Biochemist: A proline, flanked by a leucine and an isoleucine, sits where a loop runs into a helix on our target, the Bosea protein required for attachment to host cells.

The target's sequence is: MSTHPVRLPHMSWLIVFDGAKALILRNTGKEQSPQLELVEAMQHRSPPSHELGRTRPGRVRQSHGPARSAVEEPDLHLAEELSFVKDVSAMVEKSVRGQAALNLVLAAPPKLLGELRRCLTPPVQALIVAEIGKDLTKLPIPEIERHFGA

The starting minibinder's sequence is: SLSEEERREAERFVRELFEWILRRPRRTARSEEELLEAIRRMWERYIRAYGEMSPEEFALYQRIFRRLLAELQ

Co-folded model of the target and the binder:
């Protein structure tokens, strides 16, 4: 198992997501010095209960720790996350096919990577060249760029 | 109201994103007004991607952005 940084070649697409938010990005720069363009952003807008403010910008959250405790969490949160991932997959399908993408890289908590992969059609699945088991959605874009290069 | 630590975090986040926006190539602006408008448009696009904020947080982020933009002029 390699822990080497994932490379993001020129014009590769990067989908950064968690259960509440997704950034659909494209590297218009070089692999050595990425320049991420925001193609689309999605947010799970769900104040169906009185619990507002669940997602906030600019803060890095520990993405690995909650996964184990989530086994005991209420079914509603998981169902909402899975429903959101399905919506993300639909947007990815539209964006990728409409712009003839050649490569996809996915970054998300590990449980959600499997879910997204299962929701994608075989042609789009074939474009996935790497997966990163980290939630990068809270980082400002320059910090996301640094995960892939300089 | 927001804590002092939250204000410092907001300042760092907005400054980092603002400087990143400034470093992007811009070859299409024909005037200072067009350049400032392009910066504002990119800010709105990118900050919106980070989700909904409380009105207080949004106002703080916008105030920091406007201050940084004014410093360019």
């Amino acid at each position: 198992m390699s822990t080497h940084p994932v490379r993001l070649p020129h014009m590769s697409w990067l989908i950064v997501f968690d259960g509440a938010k997704a950034l659909i990005l494209r590297n218009t720069g070089k692999e050595q010095s990425p320049q991420l363009e925001l193609v689309e952003a999605m947010q799970h807008r769900s104040p169906p209960s009185h619990e507002l403010g669940r997602t906030r910008p600019g803060r890095v959250r520990q993405s690995h720790g909650p996964a184990r405790s989530a086994v005991e969490e209420p079914d509603l949160h998981l169902a909402e996350e899975l429903s959101f991932v399905k919506d993300v997959s639909a947007m990815v399908e539209k964006s990728v096919r409409g712009q003839a993408a050649l490569n996809l890289v996915l970054a998300a908590p590990p449980k959600l990577l499997g879910e997204l992969r299962r929701c994608l059609t075989p042609p789009v699945q074939a474009l996935i060249v790497a997966e990163i088991g980290k939630d990068l959605t809270k980082l400002p874009i320059p910090e996301i760029e640094r995960h892939f290069g300089a | 109201s927001l804590s002092e630590e939250e204000r410092r975090e907001a300042e760092r986040f907005v400054r980092e994103l603002f400087e990143w926006i400034l470093r992007r190539p811009r070859r299409t602006a024909r005037s200072e007004e067009e350049l400032l408008e392009a910066i504002r448009r990119m800010w709105e696009r990118y900050i919106r991607a980070y989700g909904e904020m409380s009105p207080e947080e949004f106002a703080l982020y916008q105030r920091i952005f406007r201050r940084l933009l004014a410093e360019l002029q």

Structural biologist: Every structure and outcome we discuss is a computer prediction, not a measurement.

Biochemist: What happens in the opening trial, E16Y in the binder's first helix?

Structural biologist: The starting design has no reliable pose, so Glu16 has no known partners. The swap underperforms in silico. The pose stays uncertain, leaving no contacts to explain why.

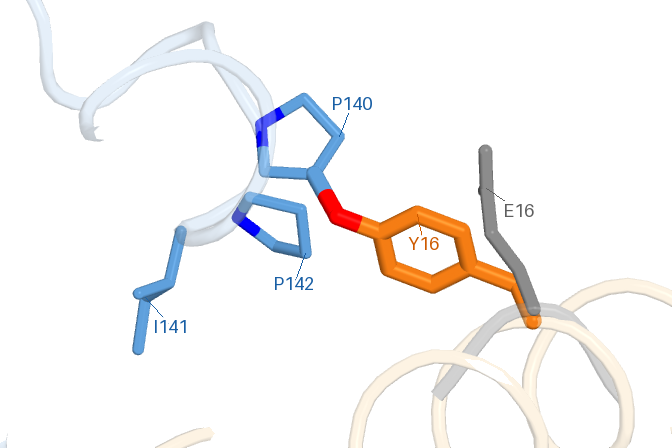
E16Y near target Pro140, Ile141 and Pro142, with the old binder overlaid on the new pose, the old side chain gray, the new orange and target residues blue. The close-ups each come from a single predicted structure, whose polar contacts are dashed; the text counts only contacts that most of the models share.

Biochemist: And P25L/Y46F, in the first and second helices?

Structural biologist: Neither original residue has contacts we can trust. This is a poorer predicted binder, still without a settled pose, and the cause is unclear.

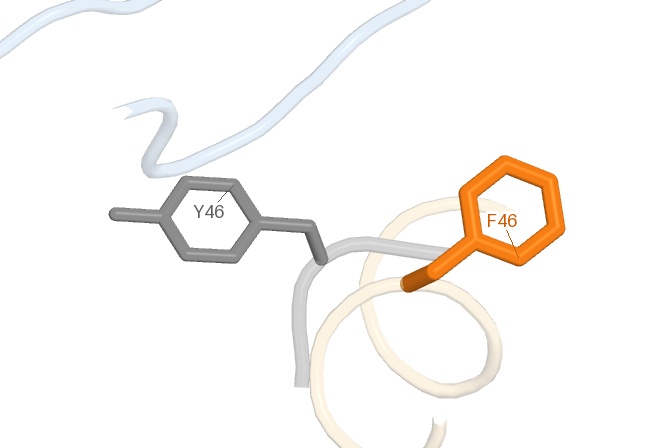
Y46F, with the old binder overlaid on the new pose and no target residue near enough to draw.

Biochemist: What about E52N, in a binder loop?

Structural biologist: Glu52 likewise has no defined partners. The modelled interface improves greatly, and this becomes the baseline. A confident pose appears, with Asn52 hydrogen-bonding to the backbone of target Ala20 and resting against target Gln43. A short, neutral amide probably suits this spot because it can donate a hydrogen bond, which glutamate normally cannot.

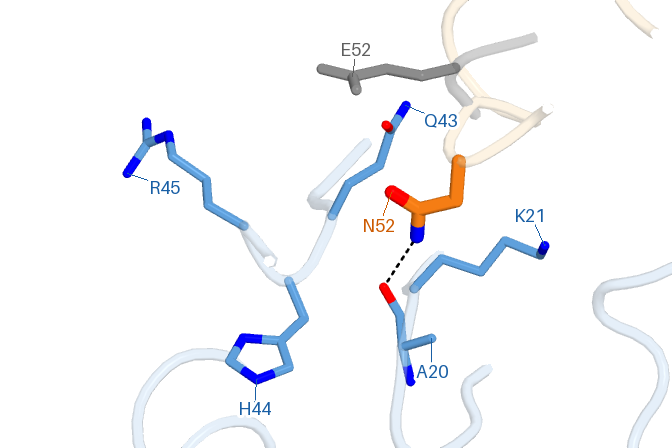
E52N beside target Ala20, Lys21 and Gln43.

Biochemist: How does A49V/Y50V fare in the second helix?

Structural biologist: Ala49 touches target Leu38. Tyr50 lies against target Leu23, Leu139 and Pro140, and hydrogen-bonds to the backbone of Leu139 and Ile141. The variant is expected to be a much weaker binder, and its pose becomes unreliable. Valine lacks tyrosine's reach and hydroxyl, and may crowd position 49, but either swap could be responsible.

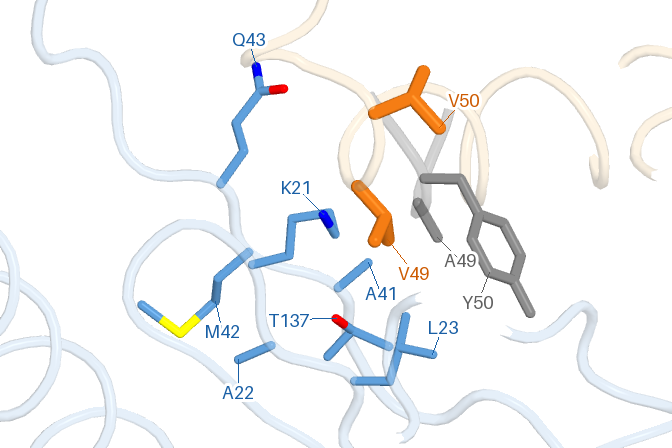
A49V/Y50V near target Lys21, Leu23, Ala41 and Gln43.

Biochemist: And E16D/Y50D?

Structural biologist: Tyr50 has those same partners. Binder Glu16 touches target Pro140 and forms a salt bridge with Arg146, but sits near the like charge of Glu143. The modelled interface deteriorates sharply. No dependable pose remains. A carboxylate among leucines is a plausible cause, though the swaps aren't separated.

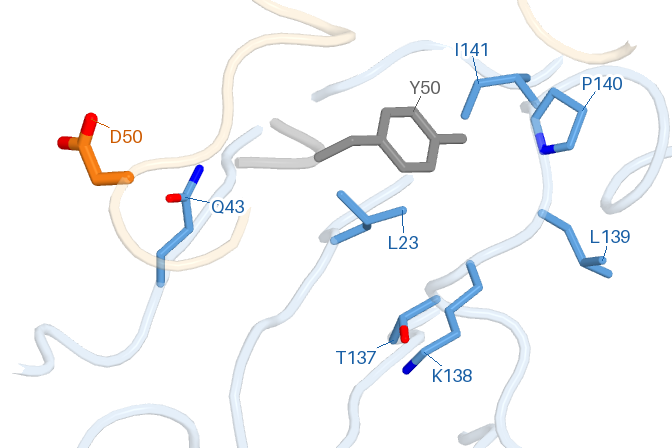
Y50D overlaid on the earlier pose, near target Leu23, Leu139, Pro140 and Ile141.

Biochemist: What comes of L17M/R24Y, in the first helix?

Structural biologist: Leu17 only grazes target Pro140, while Arg24 hydrogen-bonds to the backbone of target Leu36. The pair is expected to reduce affinity. Met17 meets Pro140 and Ile141, and Tyr24 keeps the backbone bond while leaning on Leu36 and Glu37. However, binder Trp20 leaves target Glu145 for the strand around Glu37, and binder Tyr46 loses its bond to target Leu38's backbone. That rearrangement may cost more than the added packing returns.

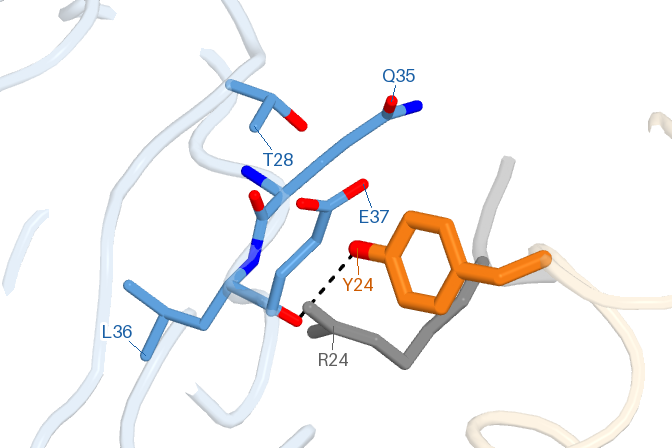
R24Y near target Gln35, Leu36 and Glu37, with the old binder overlaid on the new pose.

Biochemist: What about R12H/E16A?

Structural biologist: Arg12 forms a salt bridge with target Glu143, and Glu16 lies by target Pro140, between Glu143 and Arg146. This design outperforms the baseline in silico and replaces it. His12 hydrogen-bonds to Glu143, Ala16 still touches Pro140, and binder Tyr50 gains a bond from its backbone to target Lys21. Relief of charge repulsion may outweigh the lost salt bridges, but neither swap can take sole credit.

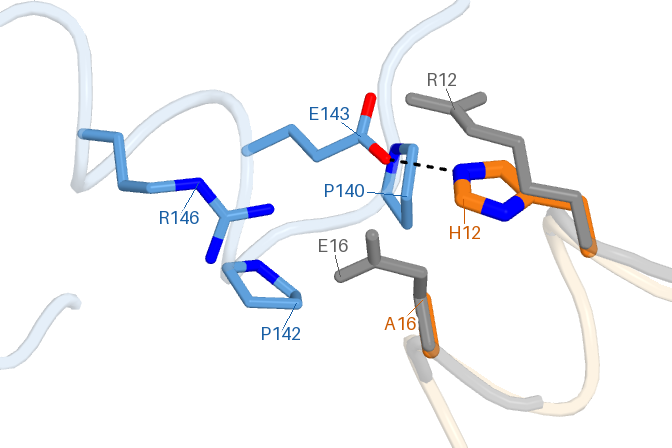
R12H/E16A facing target Pro140, Pro142, Glu143 and Arg146.

Biochemist: How does R45V/Y50M do?

Structural biologist: Binder Arg45 lies along target Leu38 and hydrogen-bonds to its backbone, while Tyr50's packing now includes target Ile141. The result is a far poorer predicted binder, with no trustworthy pose. Both replacements are hydrophobic and neither side chain can donate a hydrogen bond, so greasiness alone may not suffice.

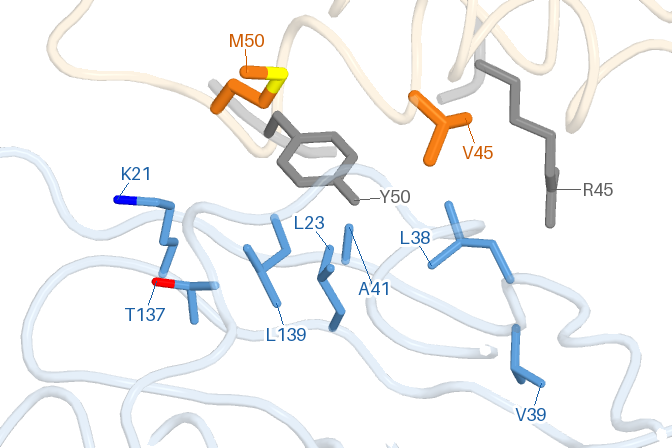
R45V/Y50M near target Lys21, Leu23, Leu38 and Leu139.

Biochemist: And Y50E by itself?

Structural biologist: Tyr50 starts out nestled among target Leu23, Leu139, Pro140 and Ile141. The swap is expected to reduce affinity greatly. Glu50 forms a salt bridge with target Lys21 and still reaches Pro140 and Ile141's backbone, but loses both leucines. Binder His12, Ala16 and Arg24 also lose contacts, despite gains elsewhere. A new charge pair apparently cannot replace the ring's packing.

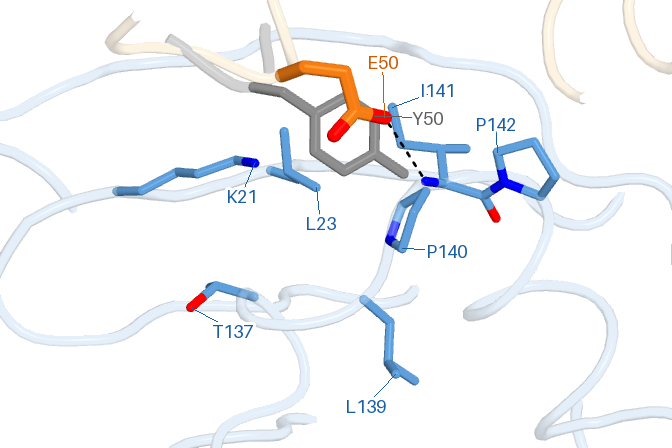
Y50E among target Lys21, Leu23, Leu139, Pro140 and Ile141.

Biochemist: What does P25A/R48N do?

Structural biologist: Pro25 brushes target Gln35, and Arg48 bonds to target Gln43 through its own backbone. The modelled interface improves, giving a new baseline. Ala25 has no lasting partner and Asn48 keeps the same bond, so contacts don't explain the gain. Removing a proline might steady the first helix, though that swap isn't tested alone.

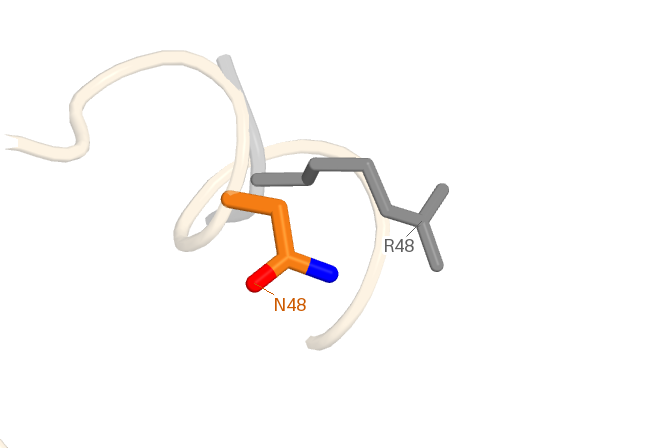
R48N, with no target residue near enough to draw.

Biochemist: What about A16I?

Structural biologist: Ala16 rests on target Pro140. The variant underperforms badly in silico. Ile16 additionally touches Pro142, but binder His12, Phe13 and Ala49 lose their packing against target Glu143, Leu139 and Leu38, respectively. The branched side chain may prop the binder away from the surface.

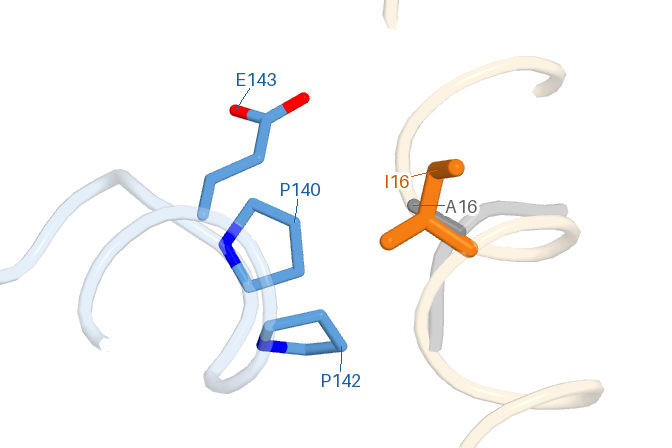
A16I beside target Pro140, Pro142 and Glu143.

Biochemist: And R27N/Y50E?

Structural biologist: Binder Arg27 hydrogen-bonds to target Gln35, and Tyr50 occupies its usual hydrophobic patch. Predicted binding is much weaker, and the pose is no longer credible. Y50E alone already does considerable harm, so this says little about Arg27.

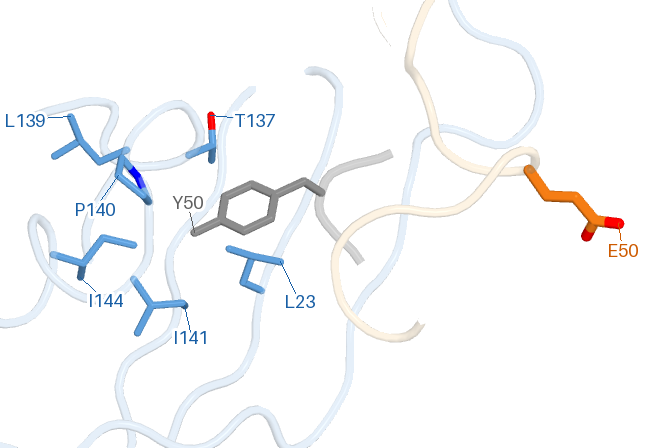
Y50E overlaid on the earlier pose, near target Leu23, Leu139, Pro140 and Ile141.

Biochemist: How does A49G fare?

Structural biologist: Ala49 sets its methyl against target Leu38 and bonds through its backbone to target Gln43. The modelled interface deteriorates severely. Gly49 merely skims target Lys21, Ala41, Met42 and Gln43, and binder Arg45 shifts from target Leu38 to Val39. The methyl probably helps seat this helix, and glycine may also loosen it.

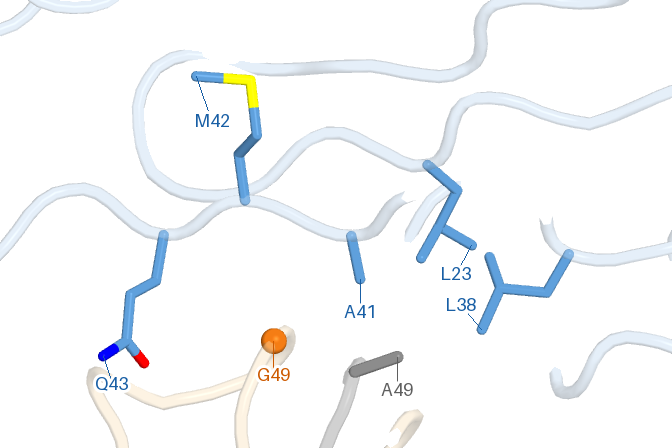
A49G near target Leu38, Ala41, Met42 and Gln43.

Biochemist: What about its neighbor, with N48Q?

Structural biologist: Asn48 meets target Gln43 through its own backbone. Predicted affinity is essentially unchanged, so the baseline keeps asparagine. Gln48 makes the same bond, which presumably doesn't depend on side-chain length.

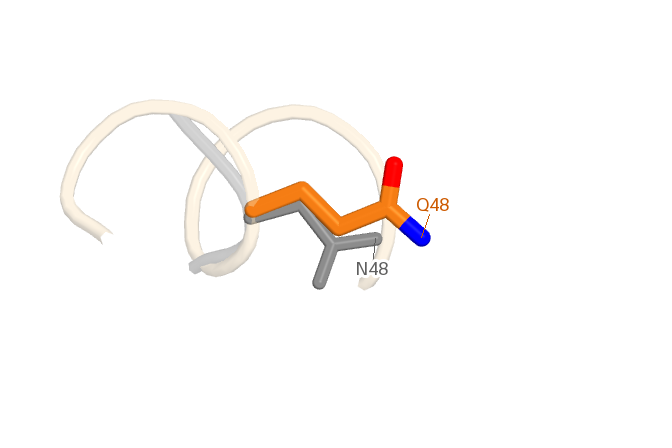
N48Q, with no target residue close enough to show.

Biochemist: And H12E/W20F?

Structural biologist: His12 touches and hydrogen-bonds to target Glu143. Trp20 covers target Ile141 and Pro142 and hydrogen-bonds to Glu145. This is expected to be a far weaker binder. Glu12 has no steady partner, Phe20 keeps the packing without the bond, and binder Tyr50 loses its packing on Ile141. Both swaps remove donors facing target glutamates, so either or both could matter.

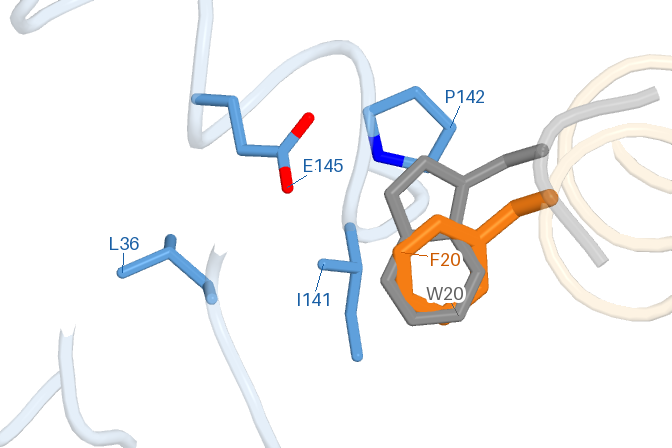
H12E/W20F, showing position 20 near target Ile141, Pro142 and Glu145.

Biochemist: What happens with R27Q/A49D?

Structural biologist: Arg27 bonds to target Gln35, while Ala49 meets target Leu38 and Gln43. The pair underperforms by a wide margin in silico. No convincing pose survives. Aspartate against a leucine is a likely liability, but the swap at 27 may contribute.

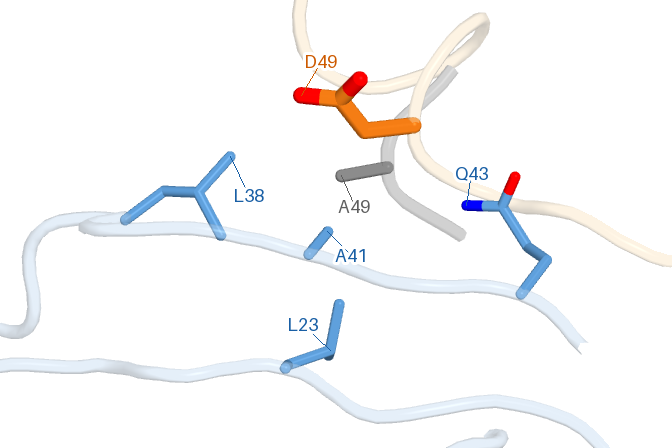
A49D overlaid on the earlier pose, near target Leu23, Leu38, Ala41 and Gln43.

Biochemist: Which design comes out best overall?

Structural biologist: The one carrying R12H/E16A/P25A/R48N/E52N. It is a far better predicted binder than the start, with a confident modelled interface.

Its sequence is: SLSEEERREAEHFVRALFEWILRRARRTARSEEELLEAIRRMWERYINAYGNMSPEEFALYQRIFRRLLAELQ

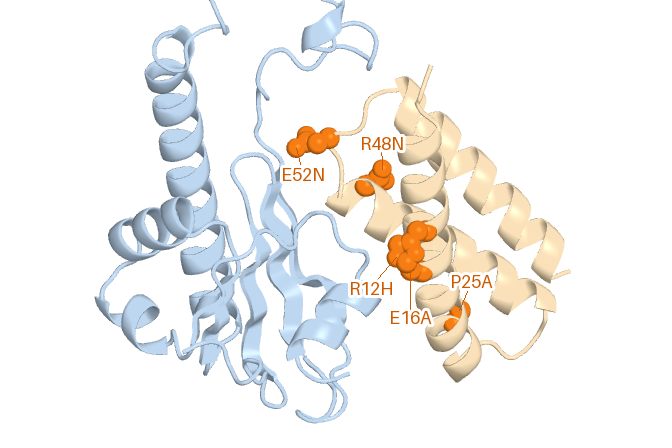
The final complex, with the target pale blue, the binder pale orange and side chains that differ from the start as orange spheres.

Biochemist: So what does this target want from a binder?

Structural biologist: The predictions favor tyrosine at binder position 50, combining hydrophobic packing with hydrogen bonds to the target's Leu139 and Ile141 backbone. They favor asparagine at 52, bonding to target Ala20, and alanines at 16 and 49, fitting against target Pro140 and Leu38.

Around these, binder Phe13 and Trp20 cover the target's Leu139 to Pro142 stretch, His12, Trp20 and Arg24 offer donors to target Glu143 and Glu145, and Arg45 and Tyr46 hold target Leu38. Those supporting residues aren't tested singly. Position 48 accepts either amide.

The predictions argue against replacing Tyr50, adding bulk at 16 or trimming 49 to glycine and, less certainly, against acids at 12 or 49. Extra contacts at one position deserve caution when they displace others across the interface.